Nanobody substitutions against a YCII-related domain-containing protein

The starting design was a nanobody (VHH) of 118 residues, modelled against a YCII-related domain-containing protein from a Bacteroidota bacterium. All structures and effects on binding described here came from computation, not experiment.

Target sequence: MPHFLYLIKPVNDWSTGNFTEEEGRLMGEHFAYLKQKFDEGKVMMVGPCVDTTMGIGILETDTPEEAEEIGNNDPAVKAGIVTLEIKDYRVSLWRNSK

Starting nanobody: QVQLQESGGGLVQPGGSLRLSCAASGSDFIIASMGWYRQVPGKERELVATIKRSGDTHFADSARGRFTISRGNAKNTVYLQMNNLKPEDTAVYYCWSLHFGYVPQSTWGQGTQVTVSS

Computed backbone of the complex, before any changes:
């Protein structure tokens, strides 16, 4: 099954207080959207870098076109508060958590 | 839910100093940035200073040189040392945080009054 890096970066620098209530709401919608894709088996992991500079995820989809569609329908991407890159990704190691 | 508790406000003479403290509490969160805003009645809140998780700081022009910002050892507490206070610094000071549960979120403290008068 193909994997894809899901890379988003905020358009604004949130760390200096430039973080609006609307951006907060949109990031909540973004999470709900990706949670739904996770429950459908399309997302292996997602999370933010805590320095606020990017968020990353790993998608598992049948085609690169499906991965792009998932990314382009993300509410935060559509609203333009983050940029998006989708890249072909090879999972070389994955540790089973206990 | 992250909650912020400010302390250290009060009445001080011009030229004096105050130290504000803010502690973040809650479950399952990581602080990305904390800082201080202030608000004079009838005006919008304005940035005073922020400090990132990395320790990097940022100051508004009105605060630079007179104020310092630092974090406590646990990194969930922020301090604002305000020196050479002027009547223009009179405001309600709000602690602010940008933090993560699953996504970035921000929250405000309830505010602490700083009054600078002779």
């Amino acid at each position: 099954m193909p994997h894809f890096l899901y890379l988003i970066k905020p358009v604004n620098d949130w760390s200096t207080g430039n973080f609006t209530e609307e951006e907060g709401r949109l990031m909540g919608e973004h999470f709900a959207y990706l949670k739904q894709k996770f429950d459908e088996g399309k997302v292996m992991m997602v999370g933010p870098c805590v320095d606020t500079t990017m968020g990353i995820g790993i998608l598992e989809t049948d085609t690169p076109e499906e991965a792009e569609e998932i990314g382009n329908n993300d509410p935060a991407v559509k609203a333009g508060i983050v940029t998006l890159e989708i890249k072909d990704y090879r999972v070389s190691l994955w540790r089973n958590s206990k | 839910q992250v909650q912020l508790q400010e302390s250290g406000g009060g009445l001080v003479q011009p030229g004096g100093s105050l130290r504000l403290s803010c502690a973040a509490s809650g479950s399952d969160f990581i602080i990305a940035s904390m800082g201080w805003y202030r608000q004079v009645p009838g005006k919008e809140r304005e940035l005073v200073a922020t400090i990132k998780r990395s320790g990097d700081t940022h100051f508004a022009d009105s605060a630079r040189g007179r104020f310092t910002i630092s974090r406590g050892n646990a990194k969930n507490t922020v301090y604002l040392q305000m020196n050479n206070l002027k009547p223009e610094d009179t405001a309600v000071y709000y602690c602010w945080s940008l933090h993560f549960g699953y996504v970035p979120q921000s929250t405000w403290g309830q505010g602490t009054q700083v009054t600078v008068s002779s």

Numbering runs sequentially along each chain rather than by an antibody scheme. In CDR3, Leu98, Pro104 and Ser106 lay against a patch formed by target Trp14, Phe19, Met27 and Thr52. Binder Phe100 covered target Pro48, Val50 and Thr52, while Tyr102 and Val103 met the helix bearing target Phe31. Along the target's Ser15–Gly17 loop sat binder Ser33, Tyr37, Thr50, Lys52, His58 and Trp96, with Ser33 and Tyr37 hydrogen bonding to its backbone. Binder Ile30 touched target Val50.

1. Val103Lys with Pro104Asp was predicted to impair binding severely. The original CDR3 pair had covered target Trp14, Phe19, Met27 and Phe31, but the variant could not be placed reliably. Charges are costly to bury against such nonpolar side chains, which may explain the result. The starting design remained the current lead.

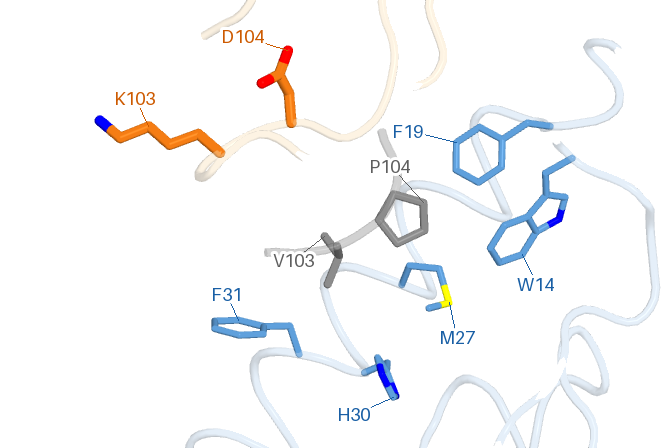
Val103Lys and Pro104Asp laid onto the earlier pose near target Trp14, Phe19, Met27 and Phe31, with old side chains gray, new ones orange and target residues blue. Each close-up shows one of several predicted models, with close polar atoms joined by dashes; the text follows the consensus of the predictions, so the two can differ.

2. With Leu98Phe and Phe100Tyr, the modelled interface improved. Phe98 kept leucine's contacts with target Trp14, Phe19 and Thr52, perhaps filling that space more fully. Tyr100 held target Pro48 and Val50 but left Thr52. Binder Tyr37 lost its hydrogen bond and Val103 left target Met27, so the contacts alone did not explain the gain. Both substitutions entered the current lead.

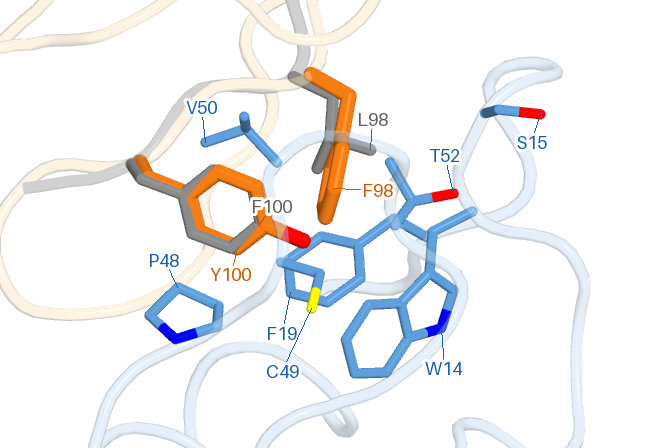
Leu98Phe and Phe100Tyr beside target Trp14, Phe19, Pro48, Val50 and Thr52.

3. Phe98Ile left predicted binding about the same. Isoleucine still reached target Trp14 and Phe19, and binder Tyr100 took over the contact with target Thr52. Hydrophobic bulk therefore seemed to matter more at 98 than an aromatic ring. The current lead kept Phe98.

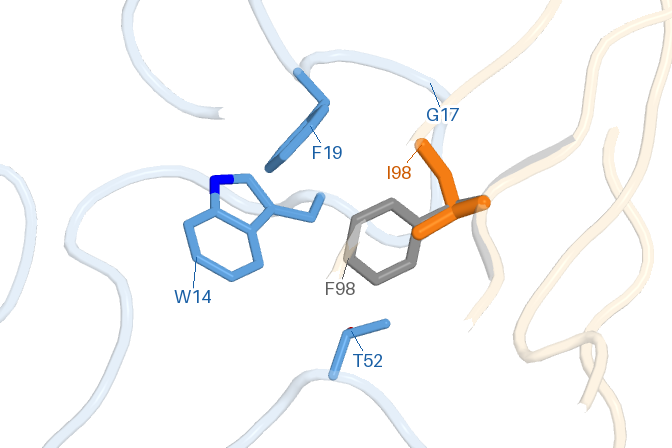
Phe98Ile among target Trp14, Phe19 and Thr52.

4. Together, Ser33Ala, Thr50Ser and Tyr102Asp were expected to help binding. Ala33 stayed against target Ser15 without serine's hydrogen bond, Ser50 only grazed the loop where threonine had met target Thr16, and Asp102 remained beside target Phe31. Binder Ser106 eased away from target Phe19. These lighter contacts offered no clear reason for the gain, and all three substitutions were carried forward as a set.

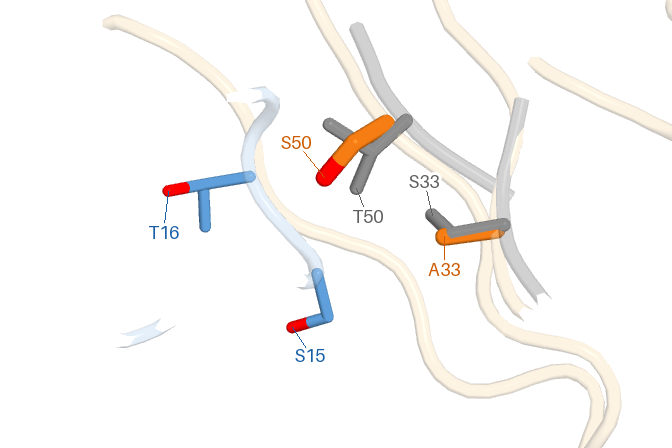
Ser33Ala and Thr50Ser next to target Ser15 and Thr16.

5. The modelled interface deteriorated with His58Phe and Tyr100His. Histidine at 58 had brushed target Thr16, whereas phenylalanine found no lasting partner. His100 still met target Pro48 and Val50, though its smaller, more polar ring may have covered them less well. Neither substitution was isolated, and neither was kept.

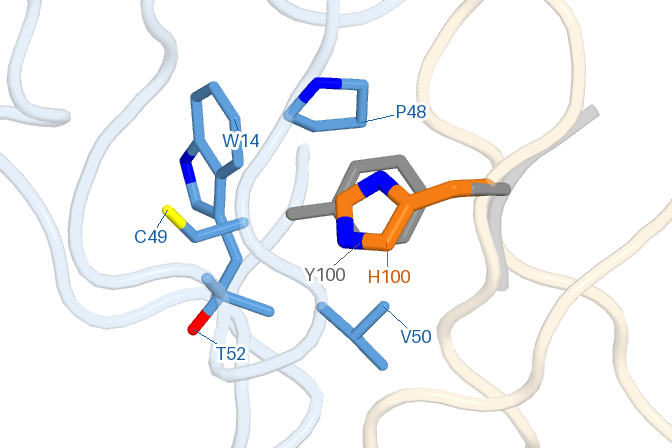
Tyr100His facing target Pro48, Val50 and Thr52.

6. Tyr100Val alone was predicted to impair binding. Valine kept target Val50 but lost Pro48, and new contacts from binder Val103 to target Met27 and Gly28 did not compensate. A short side chain was apparently unable to span what the ring had covered, and Tyr100 stayed.

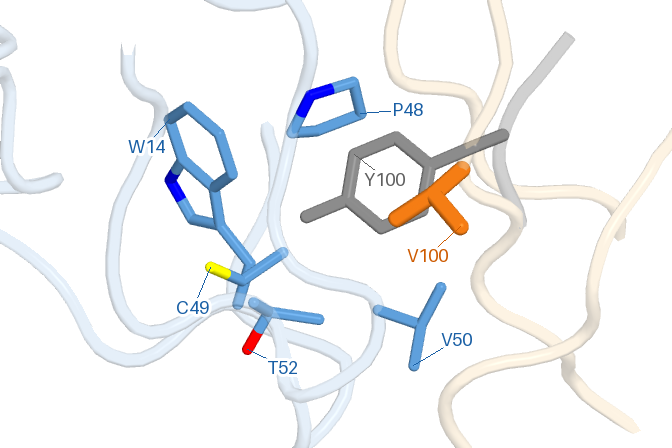
Tyr100Val near target Pro48 and Val50.

7. Ser50Ala, Phe98Asn and Asp102Asn were expected to hurt binding badly. Asn98 traded packing on target Trp14, Phe19 and Thr52 for a hydrogen bond to the Trp14 backbone. Ala50 lost its faint touch on the loop, binder Ala33 and Trp96 left target Ser15, and Asn102 stayed by target Phe31. Lost hydrophobic packing at 98 was a plausible cause, though not isolated. The set was dropped.

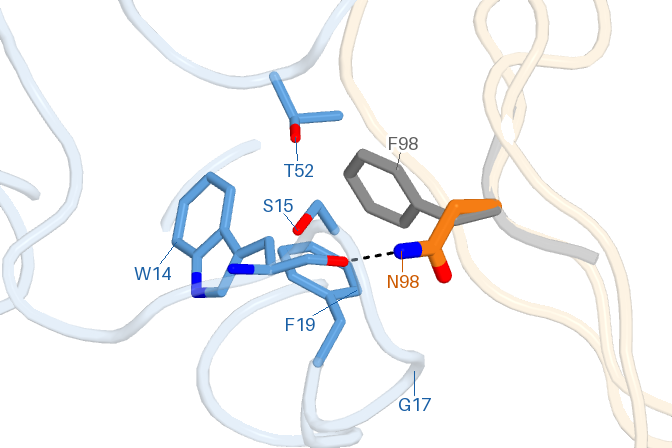
Phe98Asn beside target Trp14, Phe19 and Thr52.

8. When Phe98Asn was paired with Asp102Ser, the modelled interface deteriorated sharply. No dependable pose emerged, so nothing could be said about what replaced the contacts with target Trp14, Phe19, Thr52 and Phe31. Asn98, shared with the previous variant, was again the likelier cause. The current lead was unchanged.

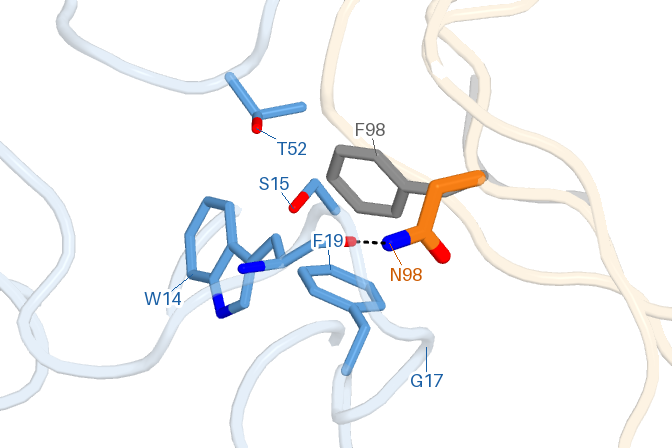
Phe98Asn shown with target Trp14, Ser15, Gly17 and Phe19.

9. Asp102Pro, Gln105Ser and Ser106Ala made little difference to predicted binding. Proline met target Phe31 as aspartate had, and positions 105 and 106 still only skimmed target Phe19. This suggested that the charge at 102 was dispensable. None was adopted.

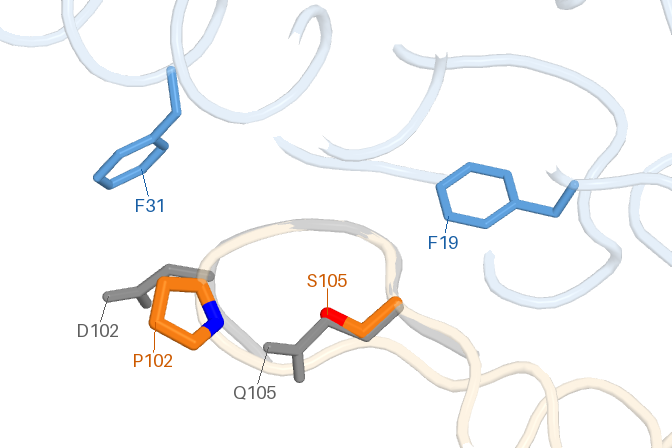
Asp102Pro and Gln105Ser near target Phe19 and Phe31.

10. Tyr100Arg was expected to hurt binding. Arginine reached target Pro48 but lost Val50, the reverse of valine, while binder Val103 again gained target Met27 and Gly28. A broad ring covering both Pro48 and Val50 seemed better suited than a flexible, charged chain, and Tyr100 was retained.

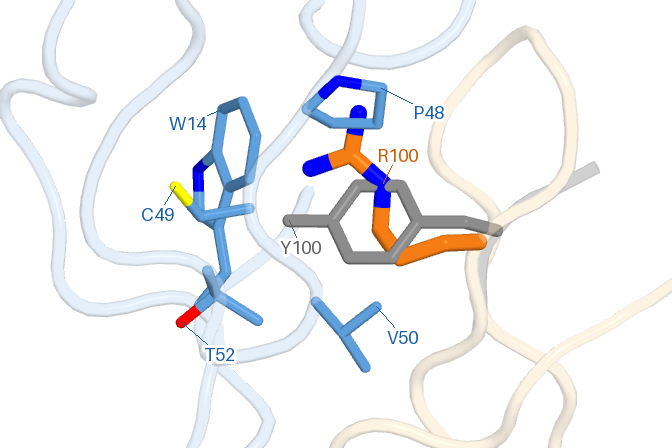
Tyr100Arg facing target Pro48, Val50 and Thr52.

11. For Asp102Glu with Pro104Lys, binding was predicted to be greatly impaired. Glu102 still touched target Phe31, and Lys104 met target Trp14, Phe19 and Met27 just as proline had, so the contacts did not explain the loss. Lysine may have brought a charge into a nonpolar patch while removing proline's restraint on the loop. Both substitutions were discarded.

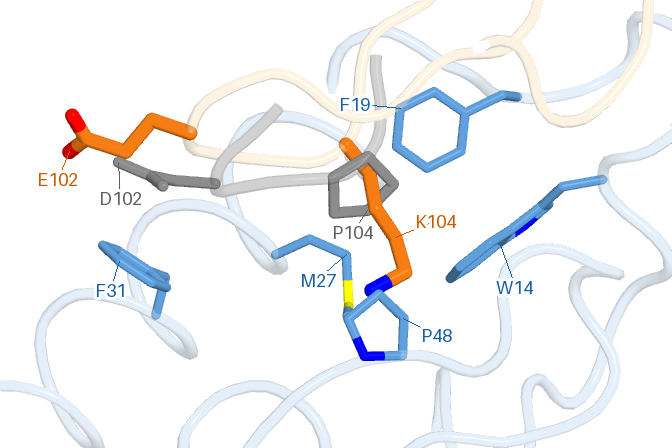
Asp102Glu and Pro104Lys among target Trp14, Phe19, Met27 and Phe31.

12. With Gln105Arg, the modelled interface was essentially unchanged. Both side chains made only marginal contact with target Phe19, consistent with an edge position where a charge could remain in water. The current lead kept Gln105.

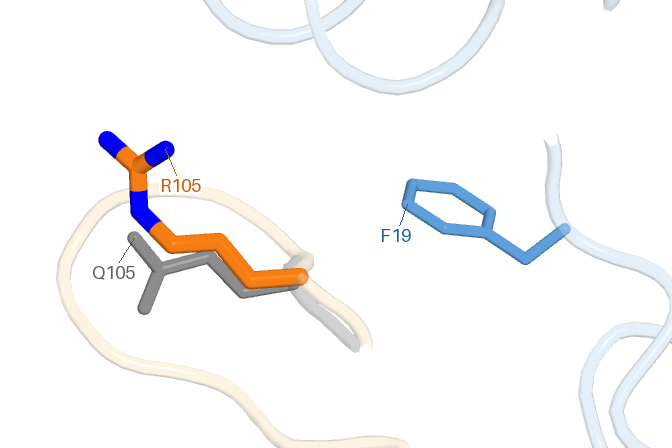
Gln105Arg beside target Phe19.

13. Trp96Tyr was expected neither to help nor to hurt appreciably. Tryptophan had rested on target Ser15, Thr16 and Gly17. Tyrosine kept the packing on Thr16 and Gly17 and hydrogen bonded to the backbone of Ser15 and Gly17. The new bonds may simply have offset the smaller ring, and Trp96 stayed.

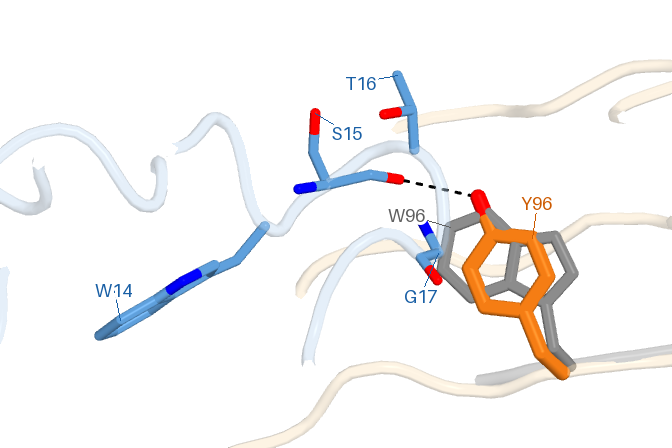
Trp96Tyr along target Ser15, Thr16 and Gly17.

14. Phe98Tyr with Ser106Gly was predicted to impair binding heavily. Tyr98 kept target Trp14 and Phe19 but lost Thr52, and Gly106, like serine, hardly reached target Phe19. Isoleucine had given up Thr52 without penalty, so that loss alone seemed insufficient. A poorly accommodated hydroxyl or a looser backbone could have been responsible. Neither was kept.

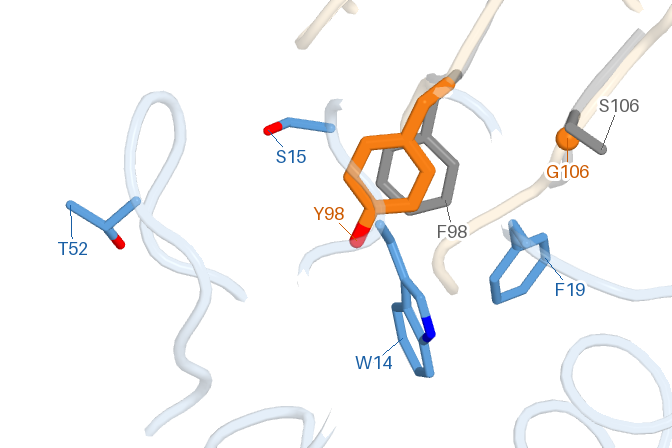
Phe98Tyr and Ser106Gly near target Trp14, Phe19 and Thr52.

15. On its own, Phe98Gly made the modelled interface deteriorate drastically. Glycine held none of the contacts with target Trp14, Phe19 and Thr52, and closer contact between binder Ser106 and target Phe19 was no substitute. This was the most direct evidence that the space at 98 needed filling, and Phe98 remained.

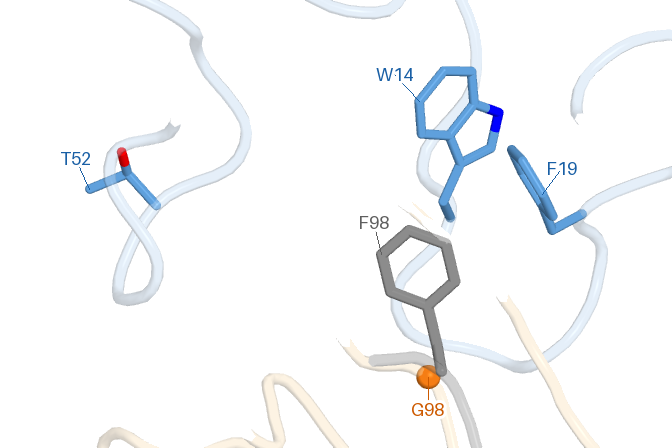
Phe98Gly with target Trp14, Phe19 and Thr52.

16. Ile30Arg, Ser50Thr and Arg53Ile were expected to hurt binding greatly. Arg30 largely lost isoleucine's contact with target Val50, and Ile53 lay against target Asp51, a poor partner for a hydrophobic side chain. Thr50 regained target Thr16 and binder Tyr37 recovered its hydrogen bond, but Phe98 left target Thr52. The changes near Val50 and Asp51 seemed the likelier cause, and the set was dropped.

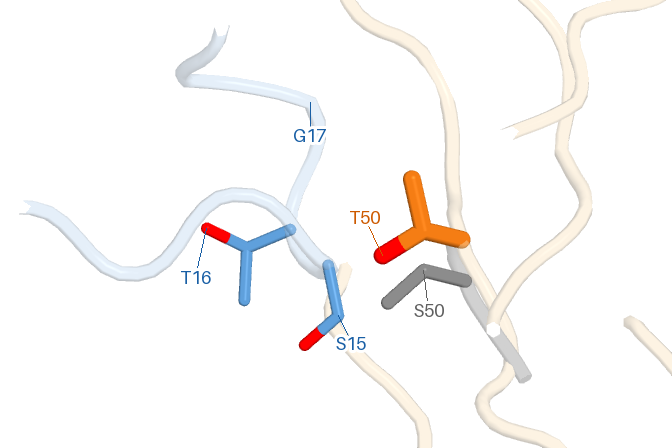
Ser50Thr next to target Ser15, Thr16 and Gly17.

17. With Ala33Pro, Tyr100Asp and Pro104Gly, the modelled interface deteriorated severely. The replaced residues had touched target Ser15, the Pro48–Val50 surface and the Trp14 patch, respectively, and the variant had no trustworthy pose. Lost nonpolar cover or altered backbone flexibility could each have contributed. The current lead stood.

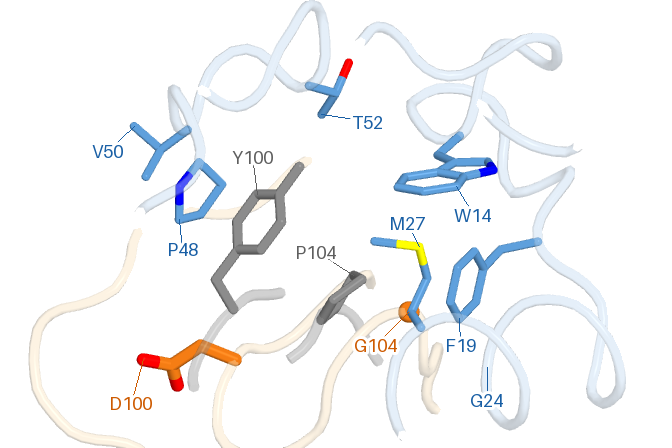
Tyr100Asp and Pro104Gly laid onto the earlier pose near target Trp14, Phe19, Met27, Pro48 and Val50.

18. Ser106Leu was predicted to improve binding. Serine had scarcely reached target Phe19, whereas leucine packed against both Phe19 and Gly17, although binder Trp96 left target Ser15. Alanine had not made these contacts, suggesting that length mattered in extending the hydrophobic cover. Leu106 joined the current lead.

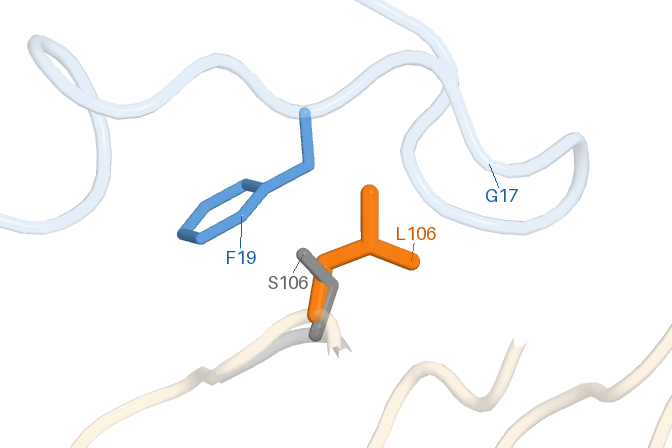
Ser106Leu beside target Gly17 and Phe19.

19. Ala32Lys was expected to hurt binding. Alanine had lightly touched target Val50 and Thr52, while lysine hydrogen bonded to the backbone of target Cys49, Val50 and Thr52. Binder Arg53 also gained a salt bridge to target Asp51. However, Phe98 lost target Thr52 and Tyr100 lost target Val50, so the polar gains apparently did not repay the disturbed packing and the cost of burying a charge. Ala32 was retained.

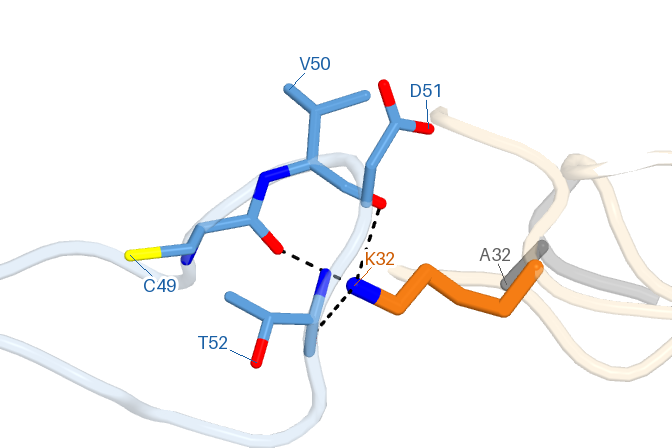
Ala32Lys near target Cys49, Val50, Asp51 and Thr52.

The best design overall was variant 18, carrying Ser33Ala, Thr50Ser, Leu98Phe, Phe100Tyr, Tyr102Asp and Ser106Leu. Its interface was modelled with confidence, and it was predicted to bind far better than the starting design.

Final nanobody: QVQLQESGGGLVQPGGSLRLSCAASGSDFIIAAMGWYRQVPGKERELVASIKRSGDTHFADSARGRFTISRGNAKNTVYLQMNNLKPEDTAVYYCWSFHYGDVPQLTWGQGTQVTVSS

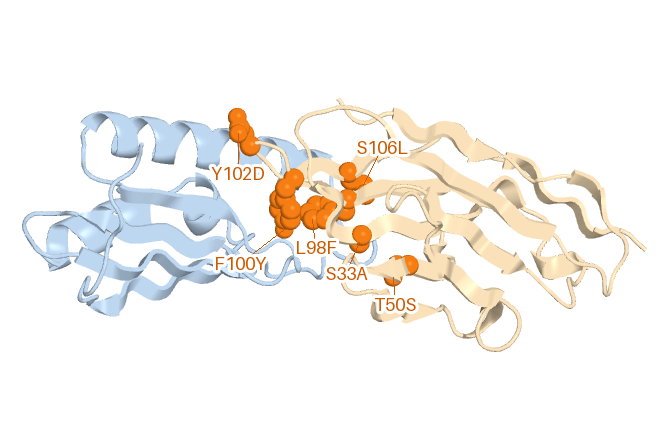
The final complex, with the target pale blue, the binder pale orange and side chains that differ from the start as orange spheres.

For this target, the predictions favored hydrophobic cover from CDR3 over Trp14 and Phe19. Binder position 98 needed a bulky nonpolar side chain, with phenylalanine and isoleucine about equal. Leucine at 106 extended the cover to target Gly17, and a large aromatic ring at 100 best spanned target Pro48 and Val50. Pro104, against target Trp14, Phe19 and Met27, and Ile30, against target Val50, appeared worth keeping, although neither was replaced alone. Tryptophan or tyrosine at 96 suited the target's Ser15–Gly17 loop, while binder positions 102 and 105 tolerated varied chemistry.

The predictions disfavored small or polar residues at 98, short or charged ones at 100, lysine at 32, and variants that put charges at 103 or 104. Added hydrogen bonds brought no predicted gain where they came at the expense of nonpolar packing.